# Shaping a nanobody against a DUF2524 family protein

The starting design is a nanobody that sits against the helices of its target, a DUF2524 family protein from Bacillaceae, using all three CDR loops and part of its framework. Structures and outcomes here are computed predictions, so experiments might show something different.

Target: MPLNHFEHVTEQLAQAKQAVERMQENQTGFAEAQQHVKIAEEALNELIHDPDLNSKTDQKEIQRASDLLRLIVETYQASN

Starting design: DVQLVESGGGLVQAGGSLRLSCAASGFTVGDAPMYWGRQAPGKGREWVSFIFDDGGWTAYASSVKGRFTISRDNAKNTLYLQMNNLKPEDTALYYCAKPGGGLFSSDSDSWGQGTQVTVSS

Structure prediction before any mutation:
Amino acid sequence: MPLNHFEHVTEQLAQAKQAVERMQENQTGFAEAQQHVKIAEEALNELIHDPDLNSKTDQKEIQRASDLLRLIVETYQASN
Amino acid sequence: DVQLVESGGGLVQAGGSLRLSCAASGFTVGDAPMYWGRQAPGKGREWVSFIFDDGGWTAYASSVKGRFTISRDNAKNTLYLQMNNLKPEDTALYYCAKPGGGLFSSDSDSWGQGTQVTVSS
């Protein structure tokens, strides 16, 4: 059974988090980290801007996901 | 109302250590991601370190990694920044913050007033 859309967003955030963490530890993999960050951003933006998906998702969870994405992006930018 | 109050700053010689504290009220420290930033004289604000709400990920700016450690004590509702091997370029006003949900902006963040750290050579 495929993940619902919010579960997909959560998975992409986890992948982006891991990629940025590895990049920061190893000082390599900047392109890989950027790719994961972009994918996570696109997934969250799709959920936020689709009224049907948005209405089916707890708004507190959307806020937590948005906060996480922003901190992942800021970490990537501060390490690059 | 969210309030953040920093303390623990001061004057320290290069190579020294300080521990900053950020006392939070109006929310539970363990329920939100939080971060430390700093602003040096005549410069813009610089992100320093963050901690995610489950404590599972911490991150640091490259200029402080290996020297600074972010942590929290949920029982005291307090965020910490342990700063070791301080350098003159670490001189700044240090502030803690709680994200406000803005995807592309920190304009909605809650900020403390800051605590001054001055590192002399």

Numbering runs sequentially along each chain. Binder P33, F50 and F52 cover target L68 and L71, while binder W47 rests against target T75 and A78. Binder D53 and D109 form salt bridges with target R64 and R70, respectively. Each trial makes replacements in the template, the best binder so far, and is compared with it.

## Trial 1

What follows from D to Q at position 53, W to N at position 57 and P to H at position 99?

Prediction: The variant ranks lower. The original residues pair with target R64 and contact K17 and D67. Losing charge and aromatic surface may hurt, but no reliable pose emerges to show this.

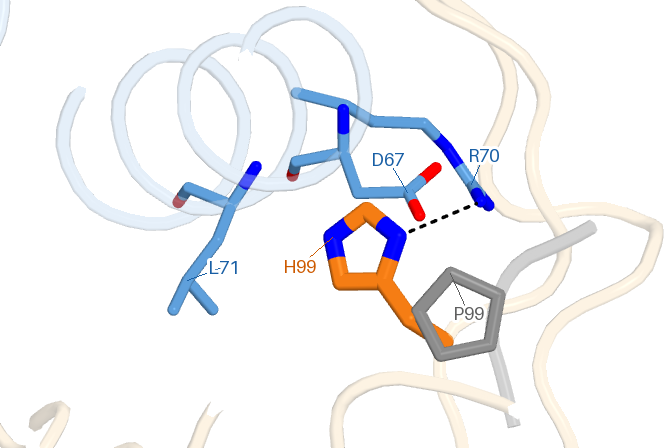
P to H at position 99 near target D67, R70 and L71, with the old side chain gray, the new one orange and target residues blue. These views use one predicted model apiece and draw its polar contacts as dashes; only those that persist from model to model count as bonds in the text.

## Trial 2

How does the binder fare with Y to W at position 35, S to F at position 105 and S to G at position 106?

Prediction: Predicted binding is weaker. All three original residues graze target R70. Larger rings might crowd it, though the variant's placement is uncertain.

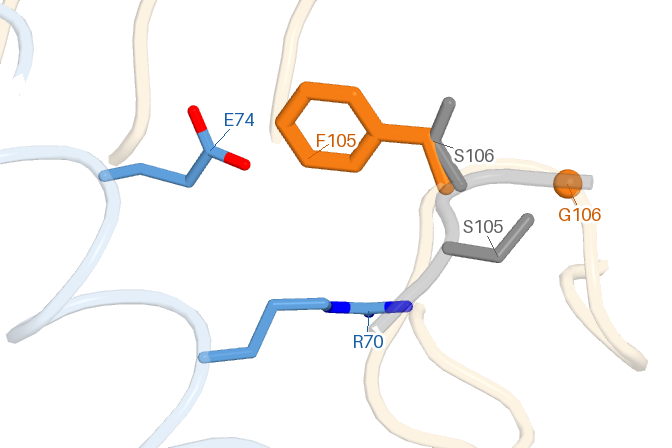
S to F at position 105 and S to G at position 106, near target R70 and E74.

## Trial 3

What does F to W at position 104 do?

Prediction: The ranking is about level, and the template stays. In CDR3, F104 lies against target E41. Another aromatic ring seems tolerated, although its contacts cannot be assigned.

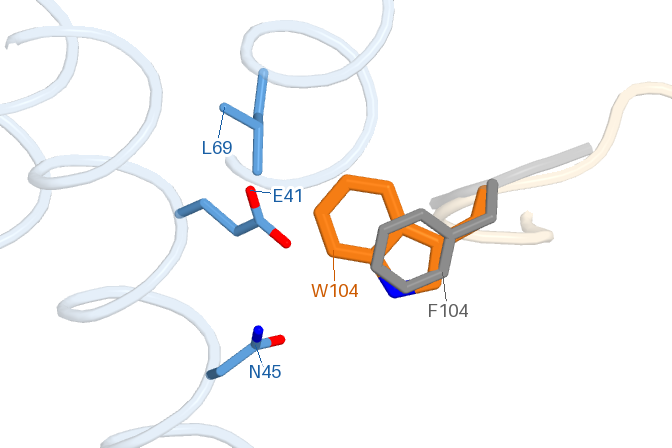
F to W at position 104, near target E41, N45 and L69.

## Trial 4

What about W to D at position 57?

Prediction: This is a predicted loss. In CDR2, W57 leans on target K17. Aspartate could pair with lysine, but no dependable pose supports that here, and this template may need the large ring's packing.

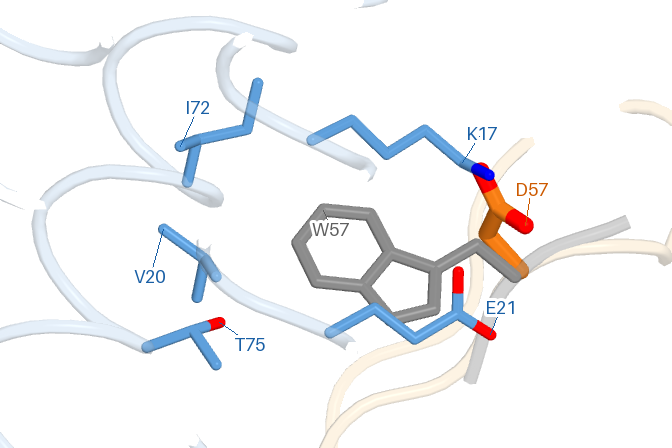
W to D at position 57, overlaid on the earlier pose near target K17, E21 and I72.

## Trial 5

How does F to V at position 52 compare?

Prediction: It ranks lower. F52 in CDR2 covers target L68. The new contacts are unclear, but in this template the shorter valine may leave a hydrophobic gap.

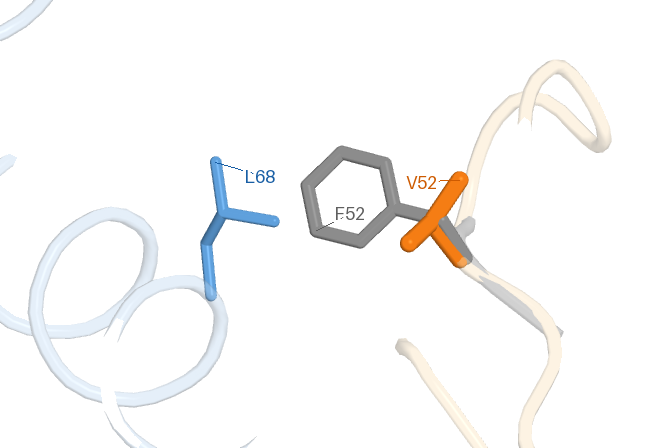
F to V at position 52, overlaid on the earlier pose near target L68.

## Trial 6

What happens with W to F at position 57?

Prediction: Binding is predicted to weaken. Phenylalanine offers target K17 a smaller ring, and the variant cannot be placed reliably. Being aromatic is apparently insufficient here.

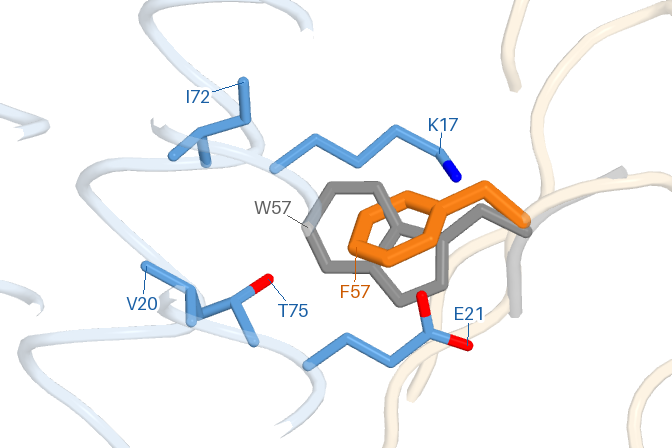
W to F at position 57, overlaid on the earlier pose near target K17, E21 and I72.

## Trial 7

What comes of P to I at position 33, D to S at position 53 and G to S at position 102?

Prediction: Together they bring a predicted loss. Binder P33 meets target D67 and L71, and binder G102 skims R70. Serine cannot keep D53's salt bridge to target R64, a plausible cost, but the pose is uncertain and no replacement is isolated.

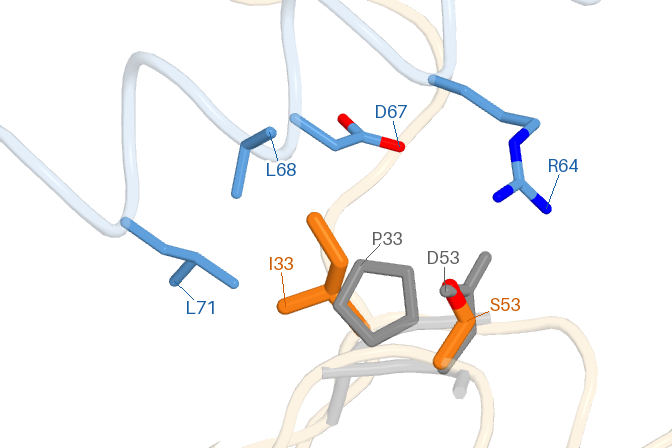
P to I at position 33 and D to S at position 53, overlaid on the earlier pose near target R64, D67 and L71.

## Trial 8

What does P to L at position 99 do?

Prediction: The variant ranks higher and becomes the template. Proline in CDR3 contacts target D67, whereas leucine also reaches R70 and L71, probably thanks to its longer hydrophobic side chain. Binder F52 and W57 gain contact with target L71, and W57 hydrogen-bonds to target E21, while binder F104 leaves E41.

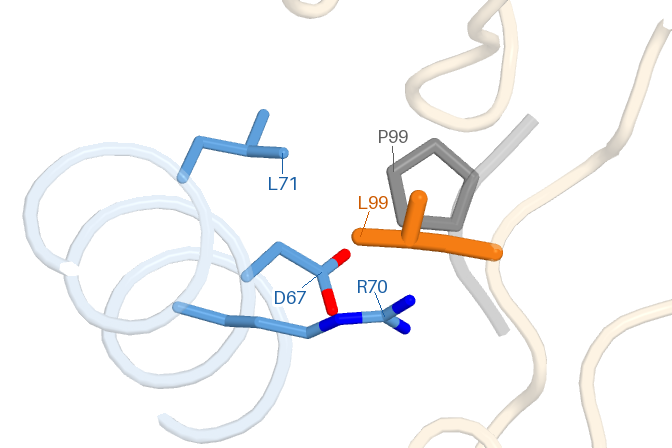
P to L at position 99, near target D67, R70 and L71.

## Trial 9

How does the binder fare with F to M at position 50 and F to V at position 52?

Prediction: Predicted binding is stronger, and both CDR2 replacements carry forward. M50 keeps the contact with target L71. V52 only brushes L71, where phenylalanine covered D67, L68 and L71, and binder Y35 gains a hydrogen bond to target R70.

Valine alone ranked lower earlier, so flexible M50 or the inherited L99 may accommodate it. The contacts do not fully explain the gain.

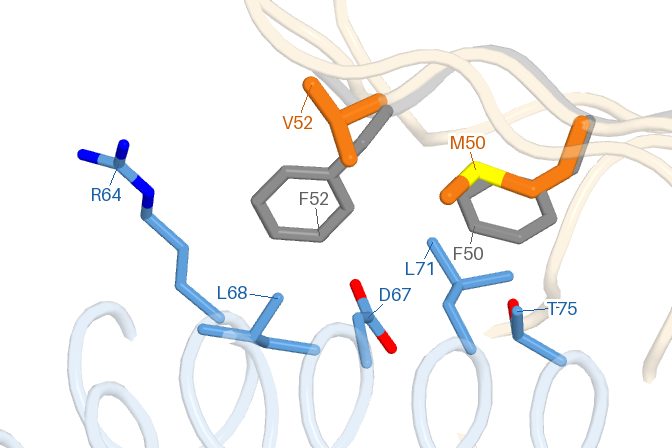
F to V at position 52 and F to M at position 50, near target D67, L68 and L71.

## Trial 10

What follows from D to S at position 53, G to D at position 101 and L to D at position 103?

Prediction: The combination ranks lower. It removes the charge paired with target R64 and the leucine lying against target I48 and Q63. Two carboxylates near Q63 may also be costly to bury, though the new arrangement is unresolved.

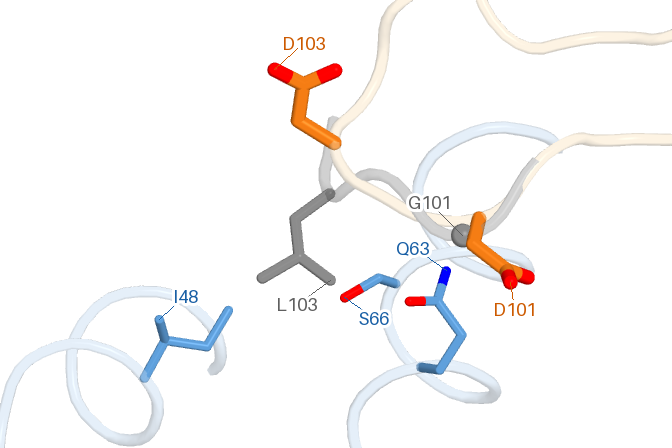
L to D at position 103 and G to D at position 101, near target I48, Q63 and S66.

## Trial 11

What about S to T at position 106 and D to Y at position 109?

Prediction: The predicted loss is large. Binder S106 has only slight contact with target R70, but D109 forms a salt bridge with it. Losing that charge is the likelier cause, although the replacements come together and yield no trustworthy pose.

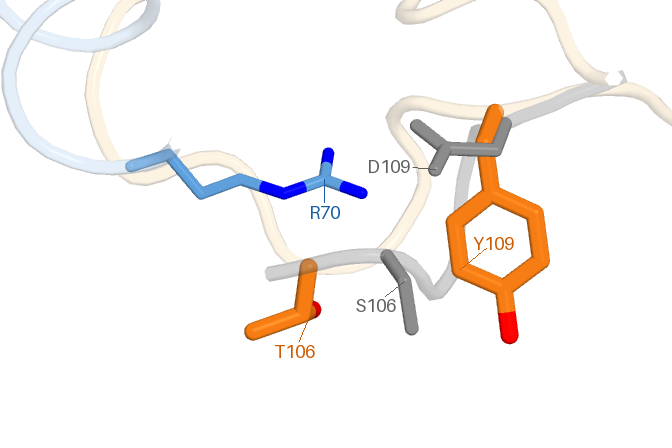
D to Y at position 109 and S to T at position 106, overlaid on the earlier pose near target R70.

## Trial 12

What happens with P to V at position 33, G to T at position 100 and S to G at position 105?

Prediction: The variant ranks far lower. In the template, P33 meets target D67 and L71, G100 skims target Q63 and D67, and S105 has a backbone hydrogen bond with target R70. Removing one glycine and adding another may reshape CDR3, but the resulting geometry is uncertain.

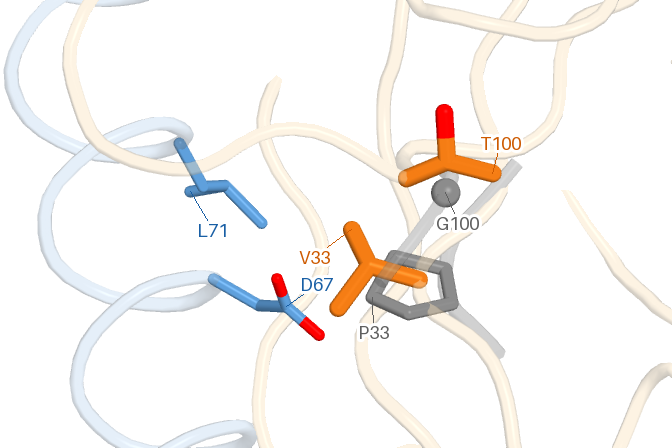
P to V at position 33 and G to T at position 100, near target D67 and L71.

## Trial 13

What comes of W to D at position 57, L to P at position 99 and F to W at position 104?

Prediction: This is a predicted gain, making a new template. The pose shifts. Where F104 met target S66 and L69, W104 lies against V37, V73 and Q77 and hydrogen-bonds to E41, as its ring NH allows. Binder D57 gives up tryptophan's contacts with target E21, L71 and I72 but forms a salt bridge with K17. The restored P99 merely grazes target R70, which trades a hydrogen bond with binder Y35 for one with the G102 backbone.

Neither D57 nor W104 helped alone, so their value probably depends on the surrounding residues and shifted pose.

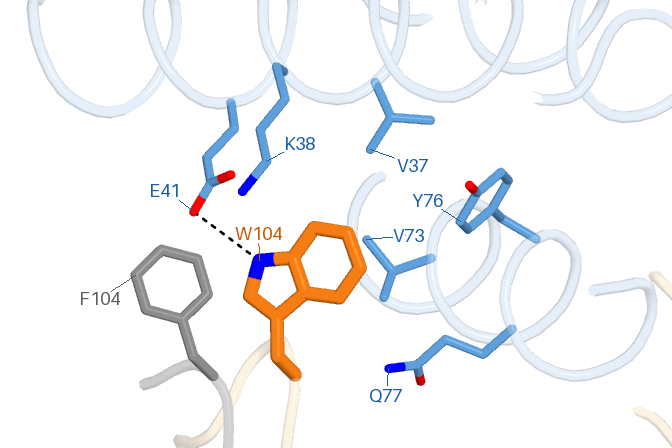
F to W at position 104, with the old binder overlaid on the new pose, near target V37, E41, V73 and Q77.

## Trial 14

How does P to L at position 33 compare?

Prediction: It ranks higher and joins the template. Leucine in CDR1 keeps proline's contact with target D67 and adds R70, plausibly fitting along their carbon stems. Binder M50 also reaches target E74.

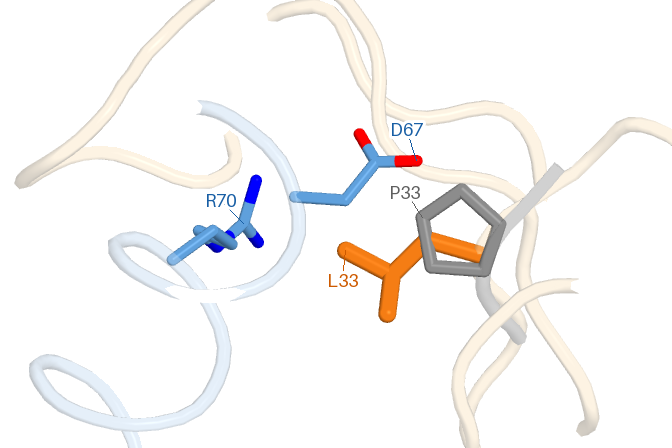
P to L at position 33, near target D67 and R70.

## Trial 15

What about W to Y at position 104 and S to Y at position 106?

Prediction: Predicted binding is much weaker. Binder Y104 still hydrogen-bonds to target E41 but loses V37, V73 and Q77. Binder Y106 gains packing against target R70 and E74 and a hydrogen bond to E74. Meanwhile, binder G102 loses its bond to target R70, and binder L103 its packing against E41 and R70. The new contacts apparently cannot repay these CDR3 losses.

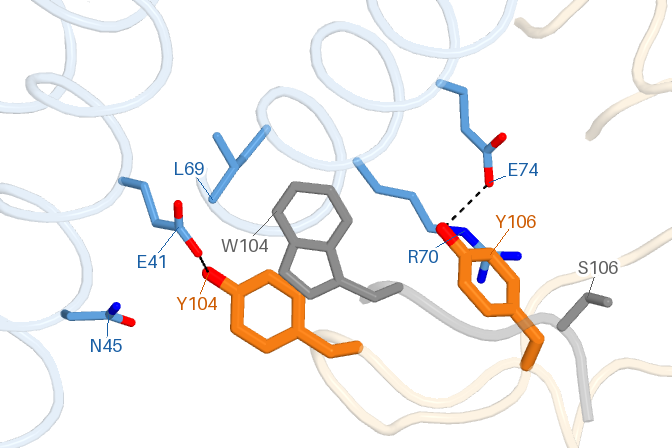
W to Y at position 104 and S to Y at position 106, with the old binder overlaid on the new pose, near target E41, R70 and E74.

## Trial 16

What follows from M to D at position 50, V to S at position 52 and S to Y at position 105?

Prediction: A large predicted loss results. Binder M50 lies against target R70, L71 and E74, with binder V52 and S105 lightly touching L71 and R70, respectively. Aspartate may suit neither hydrophobic L71 nor acidic E74, though no reliable pose confirms this.

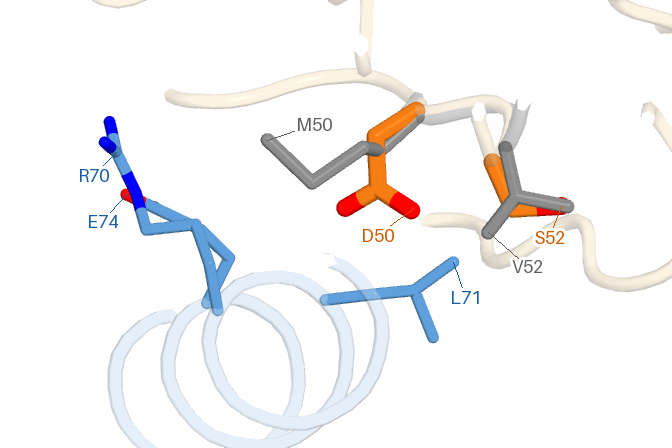
M to D at position 50 and V to S at position 52, overlaid on the earlier pose near target R70, L71 and E74.

## What this target wants

The best design comes from trial 14 and differs from the start by carrying L33, M50, V52, D57 and W104. It ranks far higher than the start, with moderate confidence in its predicted interface.

Final design: DVQLVESGGGLVQAGGSLRLSCAASGFTVGDALMYWGRQAPGKGREWVSMIVDDGGDTAYASSVKGRFTISRDNAKNTLYLQMNNLKPEDTALYYCAKPGGGLWSSDSDSWGQGTQVTVSS

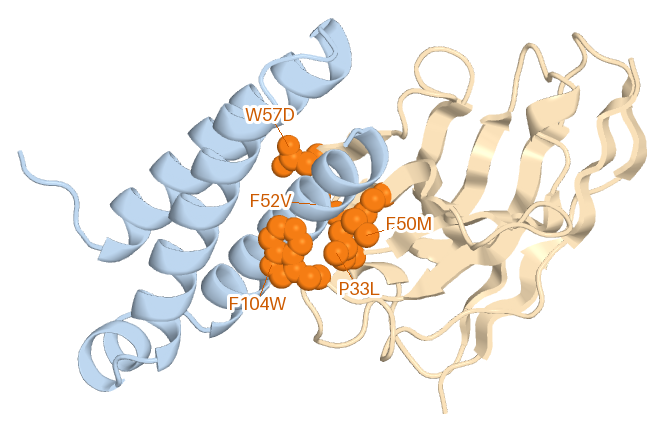
The final complex, with the target pale blue, the binder pale orange and side chains that differ from the start as orange spheres.

The predictions favor hydrophobic side chains at binder positions 33, 47, 50 and 103, spread along the target helix from D67 to A78. In the final pose they favor tryptophan at 104, covering target V37 and V73 while hydrogen-bonding to E41. Acidic binder residues at 53, 57 and 109 pair with target R64, K17 and R70, respectively. The binder's G102 backbone also holds R70, and framework Y60 and K65 hydrogen-bond to target Q24.

The combinations to avoid remove the acids at 53 or 109, put aspartate at 50 or 103, or add bulk at 100 to 102, 105 or 106, although none of these changes was tested alone. Context matters too: V52 and D57 each rank lower in the starting design, yet both belong to the best one.